# Reading a nanobody interface on a Mytilus CS domain protein

The target is a CS domain-containing protein from the mussel Mytilus. The site lies mostly on its beta strands, where isoleucines and a tyrosine sit among charged side chains, with loops around the edge.

Target sequence: MAEKEEYTIPDAITEEISSKIVETYISIPGLEVKWKIPGIGTAELKNNCSVTPTFNTESLEVVAVVKKDNGVEHKYKYTVQKLPGEIIPSECSTKFKDDQITIVLKKANQSSWEVLLQRGLEQAK

Starting nanobody: QLQLVESGGGLVQAGGSMRLSCAASRNIQVYSMGWHRQAPGKQRELVAKIFLGNIDYADSVKGRFTISRDNTKNTVYLQMNSLKVEDTAVYYCAAVRPRFDEPYWGQGTQVTVSS

Predicted structure:
Amino acid sequence: MAEKEEYTIPDAITEEISSKIVETYISIPGLEVKWKIPGIGTAELKNNCSVTPTFNTESLEVVAVVKKDNGVEHKYKYTVQKLPGEIIPSECSTKFKDDQITIVLKKANQSSWEVLLQRGLEQAK
Amino acid sequence: QLQLVESGGGLVQAGGSMRLSCAASRNIQVYSMGWHRQAPGKQRELVAKIFLGNIDYADSVKGRFTISRDNTKNTVYLQMNSLKVEDTAVYYCAAVRPRFDEPYWGQGTQVTVSS
């Protein structure tokens, strides 16, 4: 079996924001952002960082790569193979702060995930 | 609304130790929690912050101070060792919700380090 690229599973916590929105906060040490206008709008990633989200109806994956000053890349993958309910992929997004990614999930149905989220979202192997 | 109450401050001799506590009125797991301090005539400055597994310290306190949290008590701690006179300040607990940048602040606790 060919070896796969090594990824770190990041620390994360999920919060149900409303009947329609769930947010997952992912700790990515070394993620750096810049602002077009300080404190206004959304921050952009600096050139040494990349984040690639993939959203599906009942699953998601977010890959982050951070290149340190010494050239070493730190790679992170957050995966949920089965969400507690359906999301609307085209309405999901990511936001950035230093050391953090926020995943914004738009629920397709307004049923609460609160009880299911007591242990966070299940991460895939 | 999140409320934060600091305790544990007081008078201590240089070289001594002190532990500050910050009790939150609700679950703090989703917040970035931190300690800031303000000495007379100076700007408030970050001392330490903790979010999930990521911890940051100001250079002036690295190796001497330790931030930690106890999720079962909704409490954040600052263990301060090898205290110096320049550590004298009012220490404030801060909580930042990931969605927003504006902190909730406690009322502060005075730490006075005597020579």
């Amino acid at each position: 079996m060919a070896e796969k690229e090594e990824y770190t599973i990041p620390d994360a916590i999920t919060e149900e924001i409303s009947s329609k929105i769930v947010e997952t906060y992912i700790s990515i040490p070394g993620l750096e952002v810049k602002w077009k206008i300080p404190g206004i709008g959304t921050a952009e990633l600096k050139n040494n960082c990349s984040v690639t989200p993939t959203f599906n109806t009942e699953s998601l994956e977010v890959v982050a790569v951070v290149k340190k000053d010494n050239g070493v890349e730190h790679k992170y993958k957050y995966t949920v193979q089965k969400l507690p309910g359906e999301i609307i992929p085209s309405e999901c997004s990511t936001k950035f702060k230093d050391d953090q990614i926020t995943i914004v999930l738009k629920k397709a149905n307004q049923s609460s995930w609160e009880v299911l989220l007591q242990r966070g979202l299940e991460q895939a192997k | 609304q999140l409320q934060l109450v600091e305790s544990g401050g007081g008078l201590v001799q240089a070289g001594g130790s002190m532990r500050l506590s910050c009790a939150a009125s609700r679950n703090i797991q989703v917040y970035s929690m931190g300690w800031h301090r303000q000495a007379p005539g100076k700007q408030r400055e970050l001392v330490a912050k903790i979010f999930l597994g990521n911890i940051d310290y100001a250079d002036s306190v690295k190796g001497r101070f330790t931030i930690s949290r106890d999720n079962t008590k909704n409490t954040v701690y600052l263990q301060m060792n090898s205290l110096k006179v320049e550590d004298t300040a009012v220490y404030y607990c801060a909580a930042v919700r990931p969605r927003f940048d504006e902190p909730y602040w406690g009322q502060g606790t005075q730490v006075t380090v005597s020579s």

All structures and binding effects here come from computation rather than experiment. Numbering runs sequentially along each chain, not by an antibody scheme. Each variant is compared with its parent, the best design so far.

## CDR2 and CDR3 against the strands

What does L52->I + D101->A do? This pair is predicted to diminish binding. In the parent, CDR2's L52 rests against target D11, A12, I13 and S27, while CDR3's D101 forms a salt bridge with target K97. Isoleucine branches closer to the backbone and alanine has no charge, but the variant cannot be placed reliably, and either could be responsible.

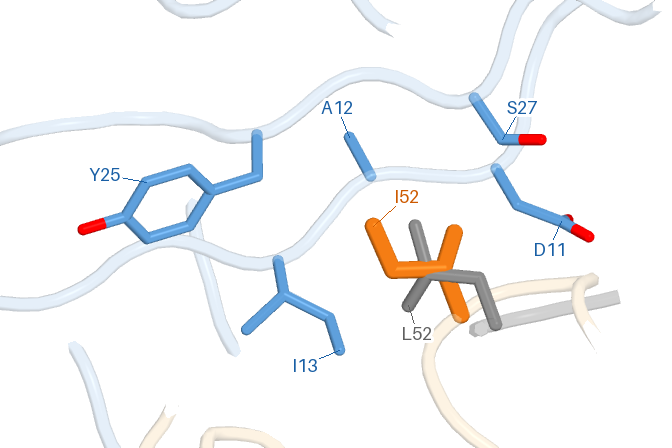
L52->I, with the old side chain gray, the new one orange, and target D11, A12, I13, Y25 and S27 blue. Here and below, any dashes link polar atoms that lie close in one sampled model; the discussion ignores those that don't recur across predictions.

How does D56->N fare in CDR2? It is expected to help, and becomes the parent. The aspartate sits near target D99, so a neutral amide that only grazes that residue probably relieves repulsion. Binder G53 also gains a backbone hydrogen bond to target D11, and binder N54 meets target P29.

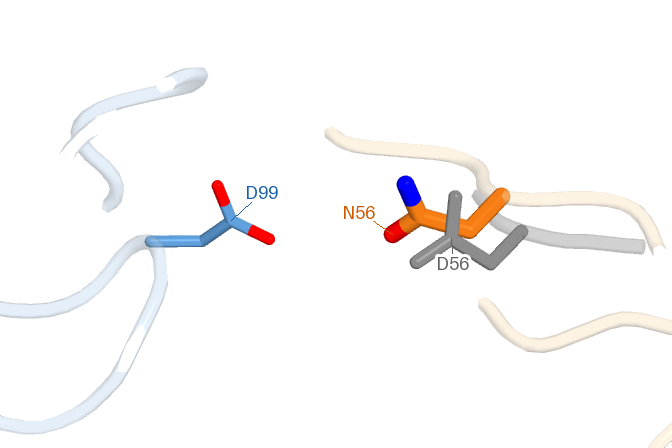
D56->N beside target D99.

What about L52->K + R99->K + F100->Y? Predicted binding falls sharply, and no dependable pose emerges. Lysine at binder position 52 brings charge to a leucine's place against target A12 and I13, which may be costly, though the two CDR3 substitutions could matter as much.

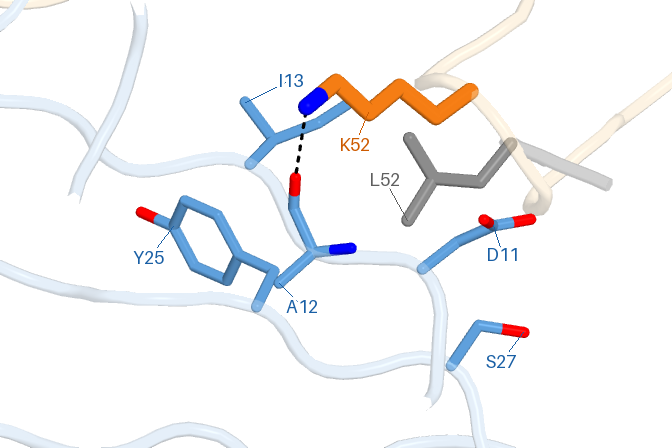
L52->K near target D11, A12, I13 and S27.

Where does F51->L + G53->N + N56->R lead? These CDR2 substitutions are expected to hurt greatly. They remove the ring lying against target Y25 and Q100, enlarge the glycine beside target D11, and put a long cation near target D99. Without a trustworthy complex, the cause stays open.

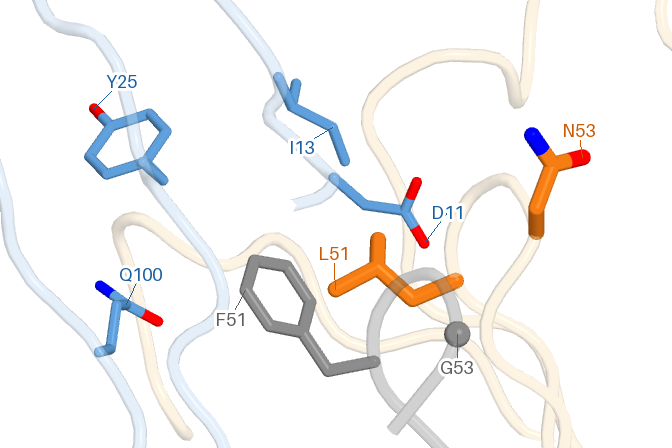
F51->L + G53->N with target D11, I13, Y25 and Q100.

What happens with R99->K alone? It is predicted to diminish binding severely. Lysine keeps arginine's salt bridge to target E23 and contact with I17, but leaves target Y25, and binder F100 loses its backbone hydrogen bond to target K97. Preserving charge seems insufficient to preserve the way CDR3 sits.

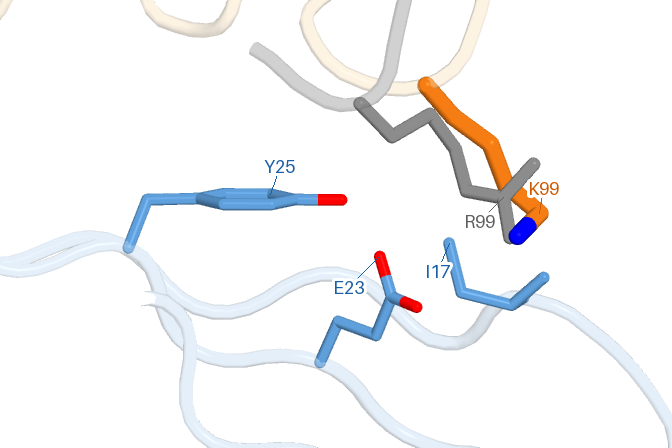
R99->K among target I17, E23 and Y25.

How does CDR2 respond to F51->Y? A large loss of binding is predicted. Phenylalanine lies against target Y25 and Q100, and tyrosine adds only a hydroxyl. That group may lack room or a polar partner, although the modelled complex is too uncertain to tell.

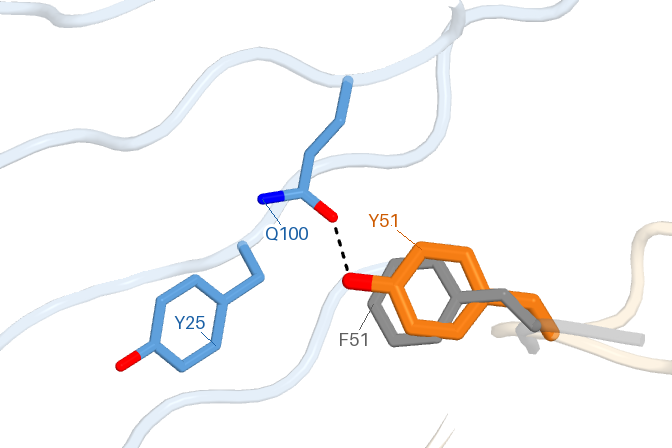
F51->Y next to target Y25 and Q100.

And N54->K, further along the loop? It is expected to hurt badly. The parent's asparagine leans on target P29, whereas the variant has no convincing placement. A long, charged side chain may suit this turn poorly.

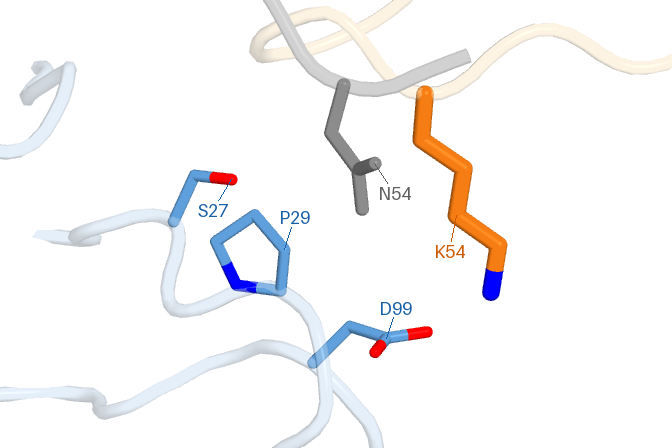
N54->K with target S27, P29 and D99.

What comes of F51->M + G53->S + R99->K? Together they are predicted to diminish binding. The nanobody shifts: its residue 51 leaves target Y25 and Q100 for D11, A12, I13 and S27, and CDR1 loses its hold on target I13. The phenyl ring may help set the binder's position, but R99->K is already unfavorable alone.

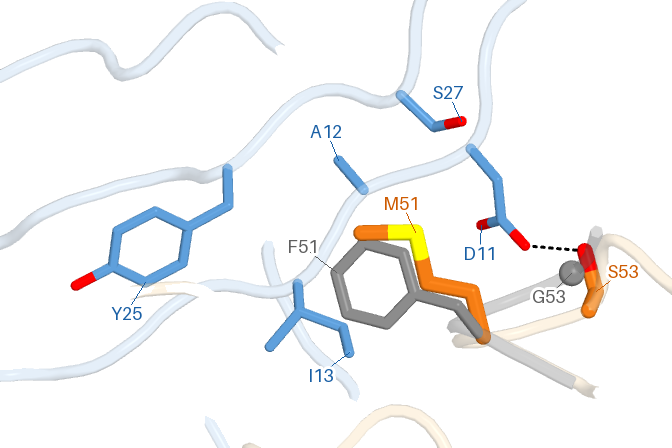
F51->M + G53->S near target D11, A12, I13, Y25 and S27, with the old binder laid onto the new pose.

## CDR3 and the target's charged residues

What does R99->S change? Predicted binding stays about level, so the parent stands. Serine replaces the salt bridge to target E23 with a hydrogen bond and gives up packing against target I17 and Y25. Since lysine keeps that bridge yet fares much worse, positive charge seems not to be what this position needs.

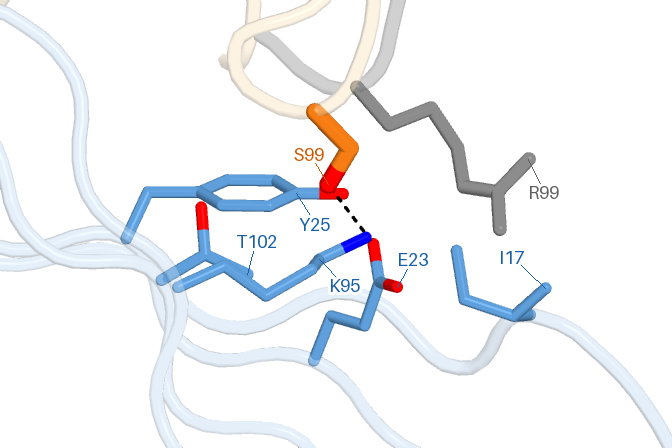
R99->S among target I17, E23, Y25, K95 and T102.

Next door, what is the effect of F100->E? It is predicted to boost binding and is carried forward. Both residues make a backbone hydrogen bond to target K97, so the contacts do not explain the gain. An acid may simply suit the surroundings of that lysine better than a hydrophobic ring.

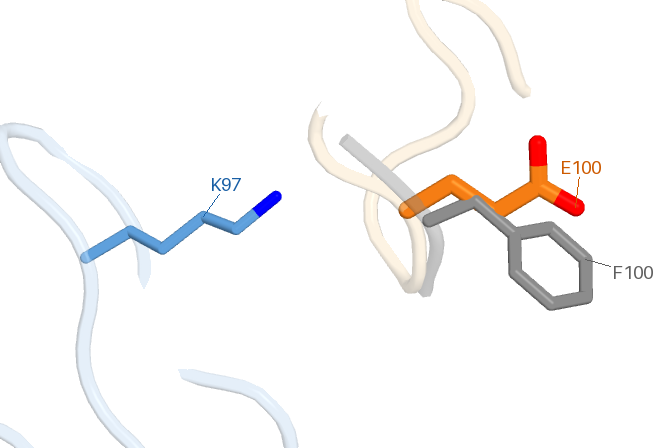
F100->E beside target K97.

How does G53->R + D101->S compare? Binding is expected to change little, and the pair is not kept. In CDR2, arginine turns a glancing contact with target D11 into packing and a salt bridge, while serine in CDR3 forfeits the bridge to target K97. Gain and loss may cancel.

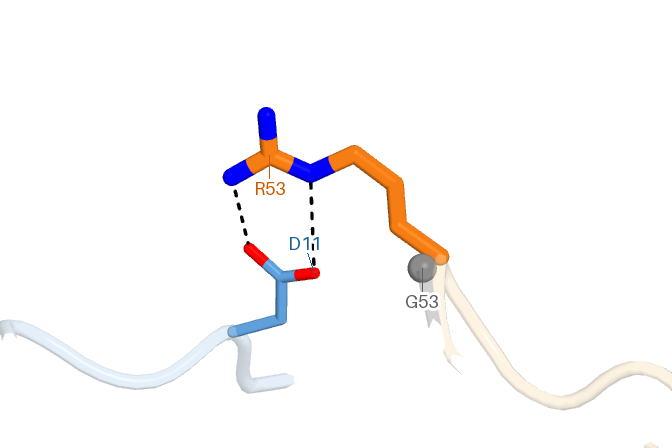
G53->R beside target D11.

What follows from R97->K + R99->S? The combination is expected to help, making it the new parent. Binder K97 retains the salt bridge to target E15, and adds packing against target Y25 and a backbone hydrogen bond to the target's own K97. Binder S99 hydrogen bonds to target E23 and Y25, although binder D101 loses its salt bridge. Serine alone is neutral in an earlier parent, which suggests a role for the lysine or the pairing.

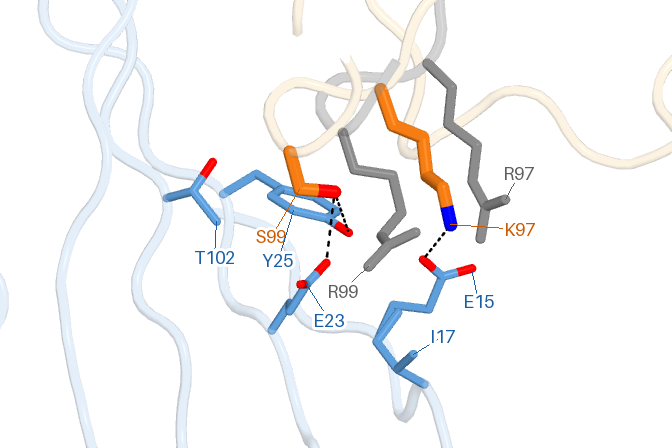
R97->K + R99->S with target E15, I17, E23, Y25 and T102.

What of V96->A, at the base of CDR3? Modelled binding diminishes. Valine only brushes target K97, and alanine makes no lasting contact. So small a change at the interface explains little; perhaps the branched side chain supports the loop's shape.

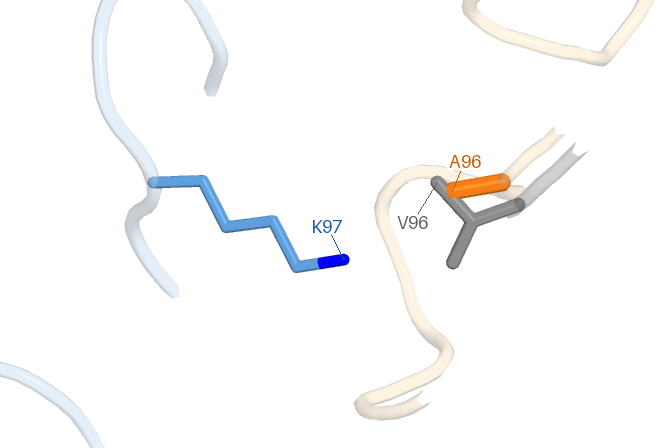
V96->A near target K97.

## CDR1 and the neighboring loops

How does S32->T + I55->A turn out? It is predicted to make little difference, and the parent remains. Threonine in CDR1 converts a faint contact with target Q100 into a hydrogen bond, while binder position 55 stays disengaged and binder S99 stops packing against target Y25. A new hydrogen bond need not pay, since its partners must give up bonds to water.

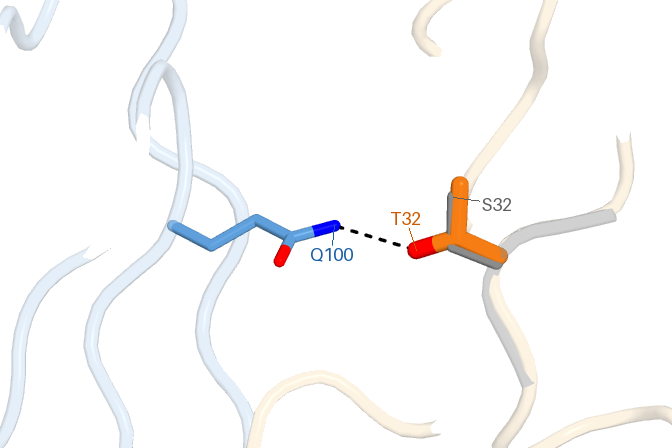
S32->T beside target Q100.

What do V30->W + G53->R + D101->N do across the three loops? They are predicted to boost binding, and all pass into the parent. Tryptophan keeps valine's contacts with target I13, E15 and Y25 and adds a hydrogen bond to the backbone of target T14, something valine's side chain cannot do. Arginine pairs with target D11, and asparagine hydrogen bonds to the backbone of target G39, where aspartate had no stable partner. These gains apparently outweigh hydrogen bonds lost by binder P98 and S99, though no single substitution can take the credit.

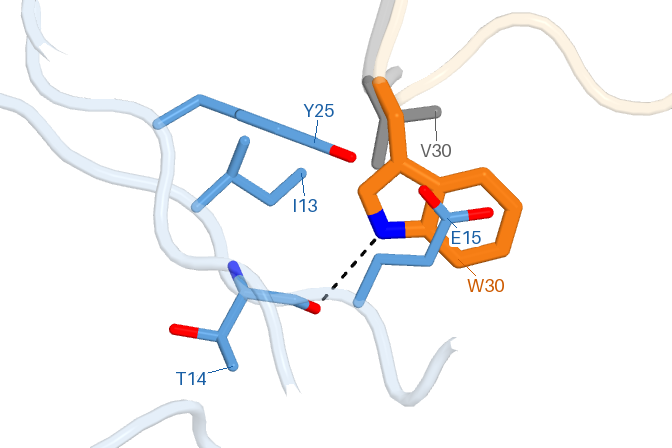
V30->W among target I13, T14, E15 and Y25.

What is the result of Q29->Y + P98->K? This variant is expected to hurt binding a great deal, and its pose is unresolved. In the parent, Q29 touches target I13, and P98 sits against target Y25 and Q100. Losing proline may loosen CDR3, or the tyrosine may crowd CDR1.

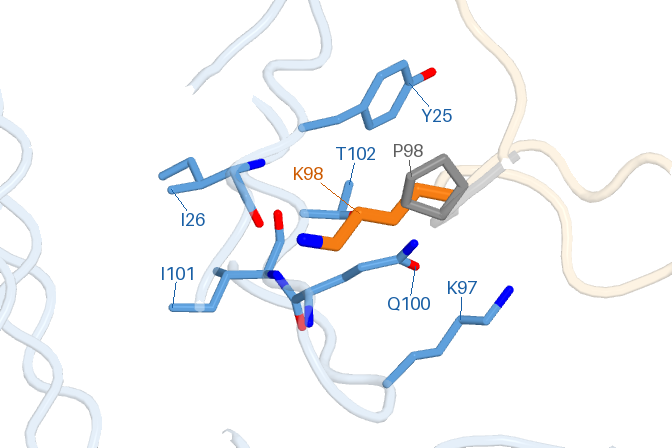
P98->K near target Y25, K97, Q100 and T102, with the variant laid onto the parent's pose.

## Along CDR3 and the flank of CDR2

How does N54->T + S99->R + N101->F perform? Predicted binding drops steeply. Yet threonine hydrogen bonds to target S27, arginine forms a salt bridge with target E23, and phenylalanine lies against target W35 and K97. Losing the asparagine's bond to target G39 may contribute, but these plausible contacts leave the size of the drop unexplained.

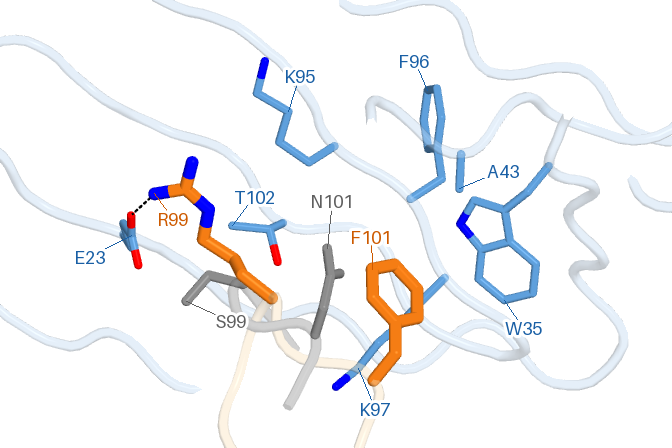
S99->R + N101->F with target E23, W35, K97 and T102.

What does N56->H + V96->Q + P98->S bring? It is expected to hurt. Histidine loses the light touch on target D99, and glutamine, like valine, only skims target K97. Serine gains hydrogen bonds to target Q100 and T102 but gives up proline's contact with target Y25, while binder K97 loses its backbone bond to target K97. Proline's rigidity may matter, though it is never replaced alone.

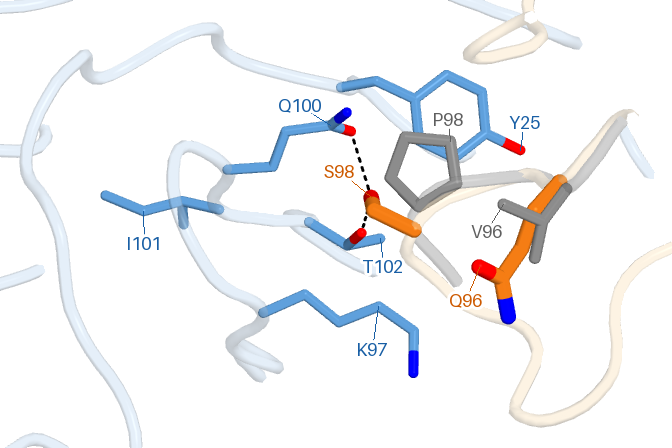
V96->Q + P98->S near target Y25, K97, Q100 and T102.

## The interface as a whole

The best design carries V30->W + G53->R + D56->N + R97->K + R99->S + F100->E + D101->N. It is predicted to bind far better than the start, with a confidently modelled interface.

Final nanobody: QLQLVESGGGLVQAGGSMRLSCAASRNIQWYSMGWHRQAPGKQRELVAKIFLRNINYADSVKGRFTISRDNTKNTVYLQMNSLKVEDTAVYYCAAVKPSENEPYWGQGTQVTVSS

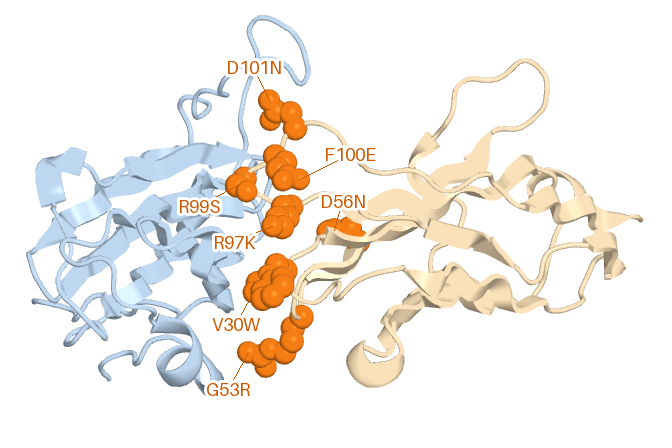
The final complex, with the target pale blue, the binder pale orange, and side chains that differ from the start as orange spheres.

The predictions favor a hydrophobic center, with binder W30, F51, L52 and P98 covering the patch around target I13 and Y25. Around it they favor positive partners for the target's acids: binder K49 for D99, R53 for D11 and K97 for E15. Elsewhere they prefer neutral asparagine at binder position 56 and glutamate at 100, and accommodate small polar residues at 99 and 101, facing target E23 and the G39 backbone.

They argue against an acid beside target D99 and, on the binder, against tyrosine at 51, lysine at 54 or 99, and alanine at 96. Replacing binder L52 or P98 also looks unfavorable, though that evidence comes only from combined substitutions.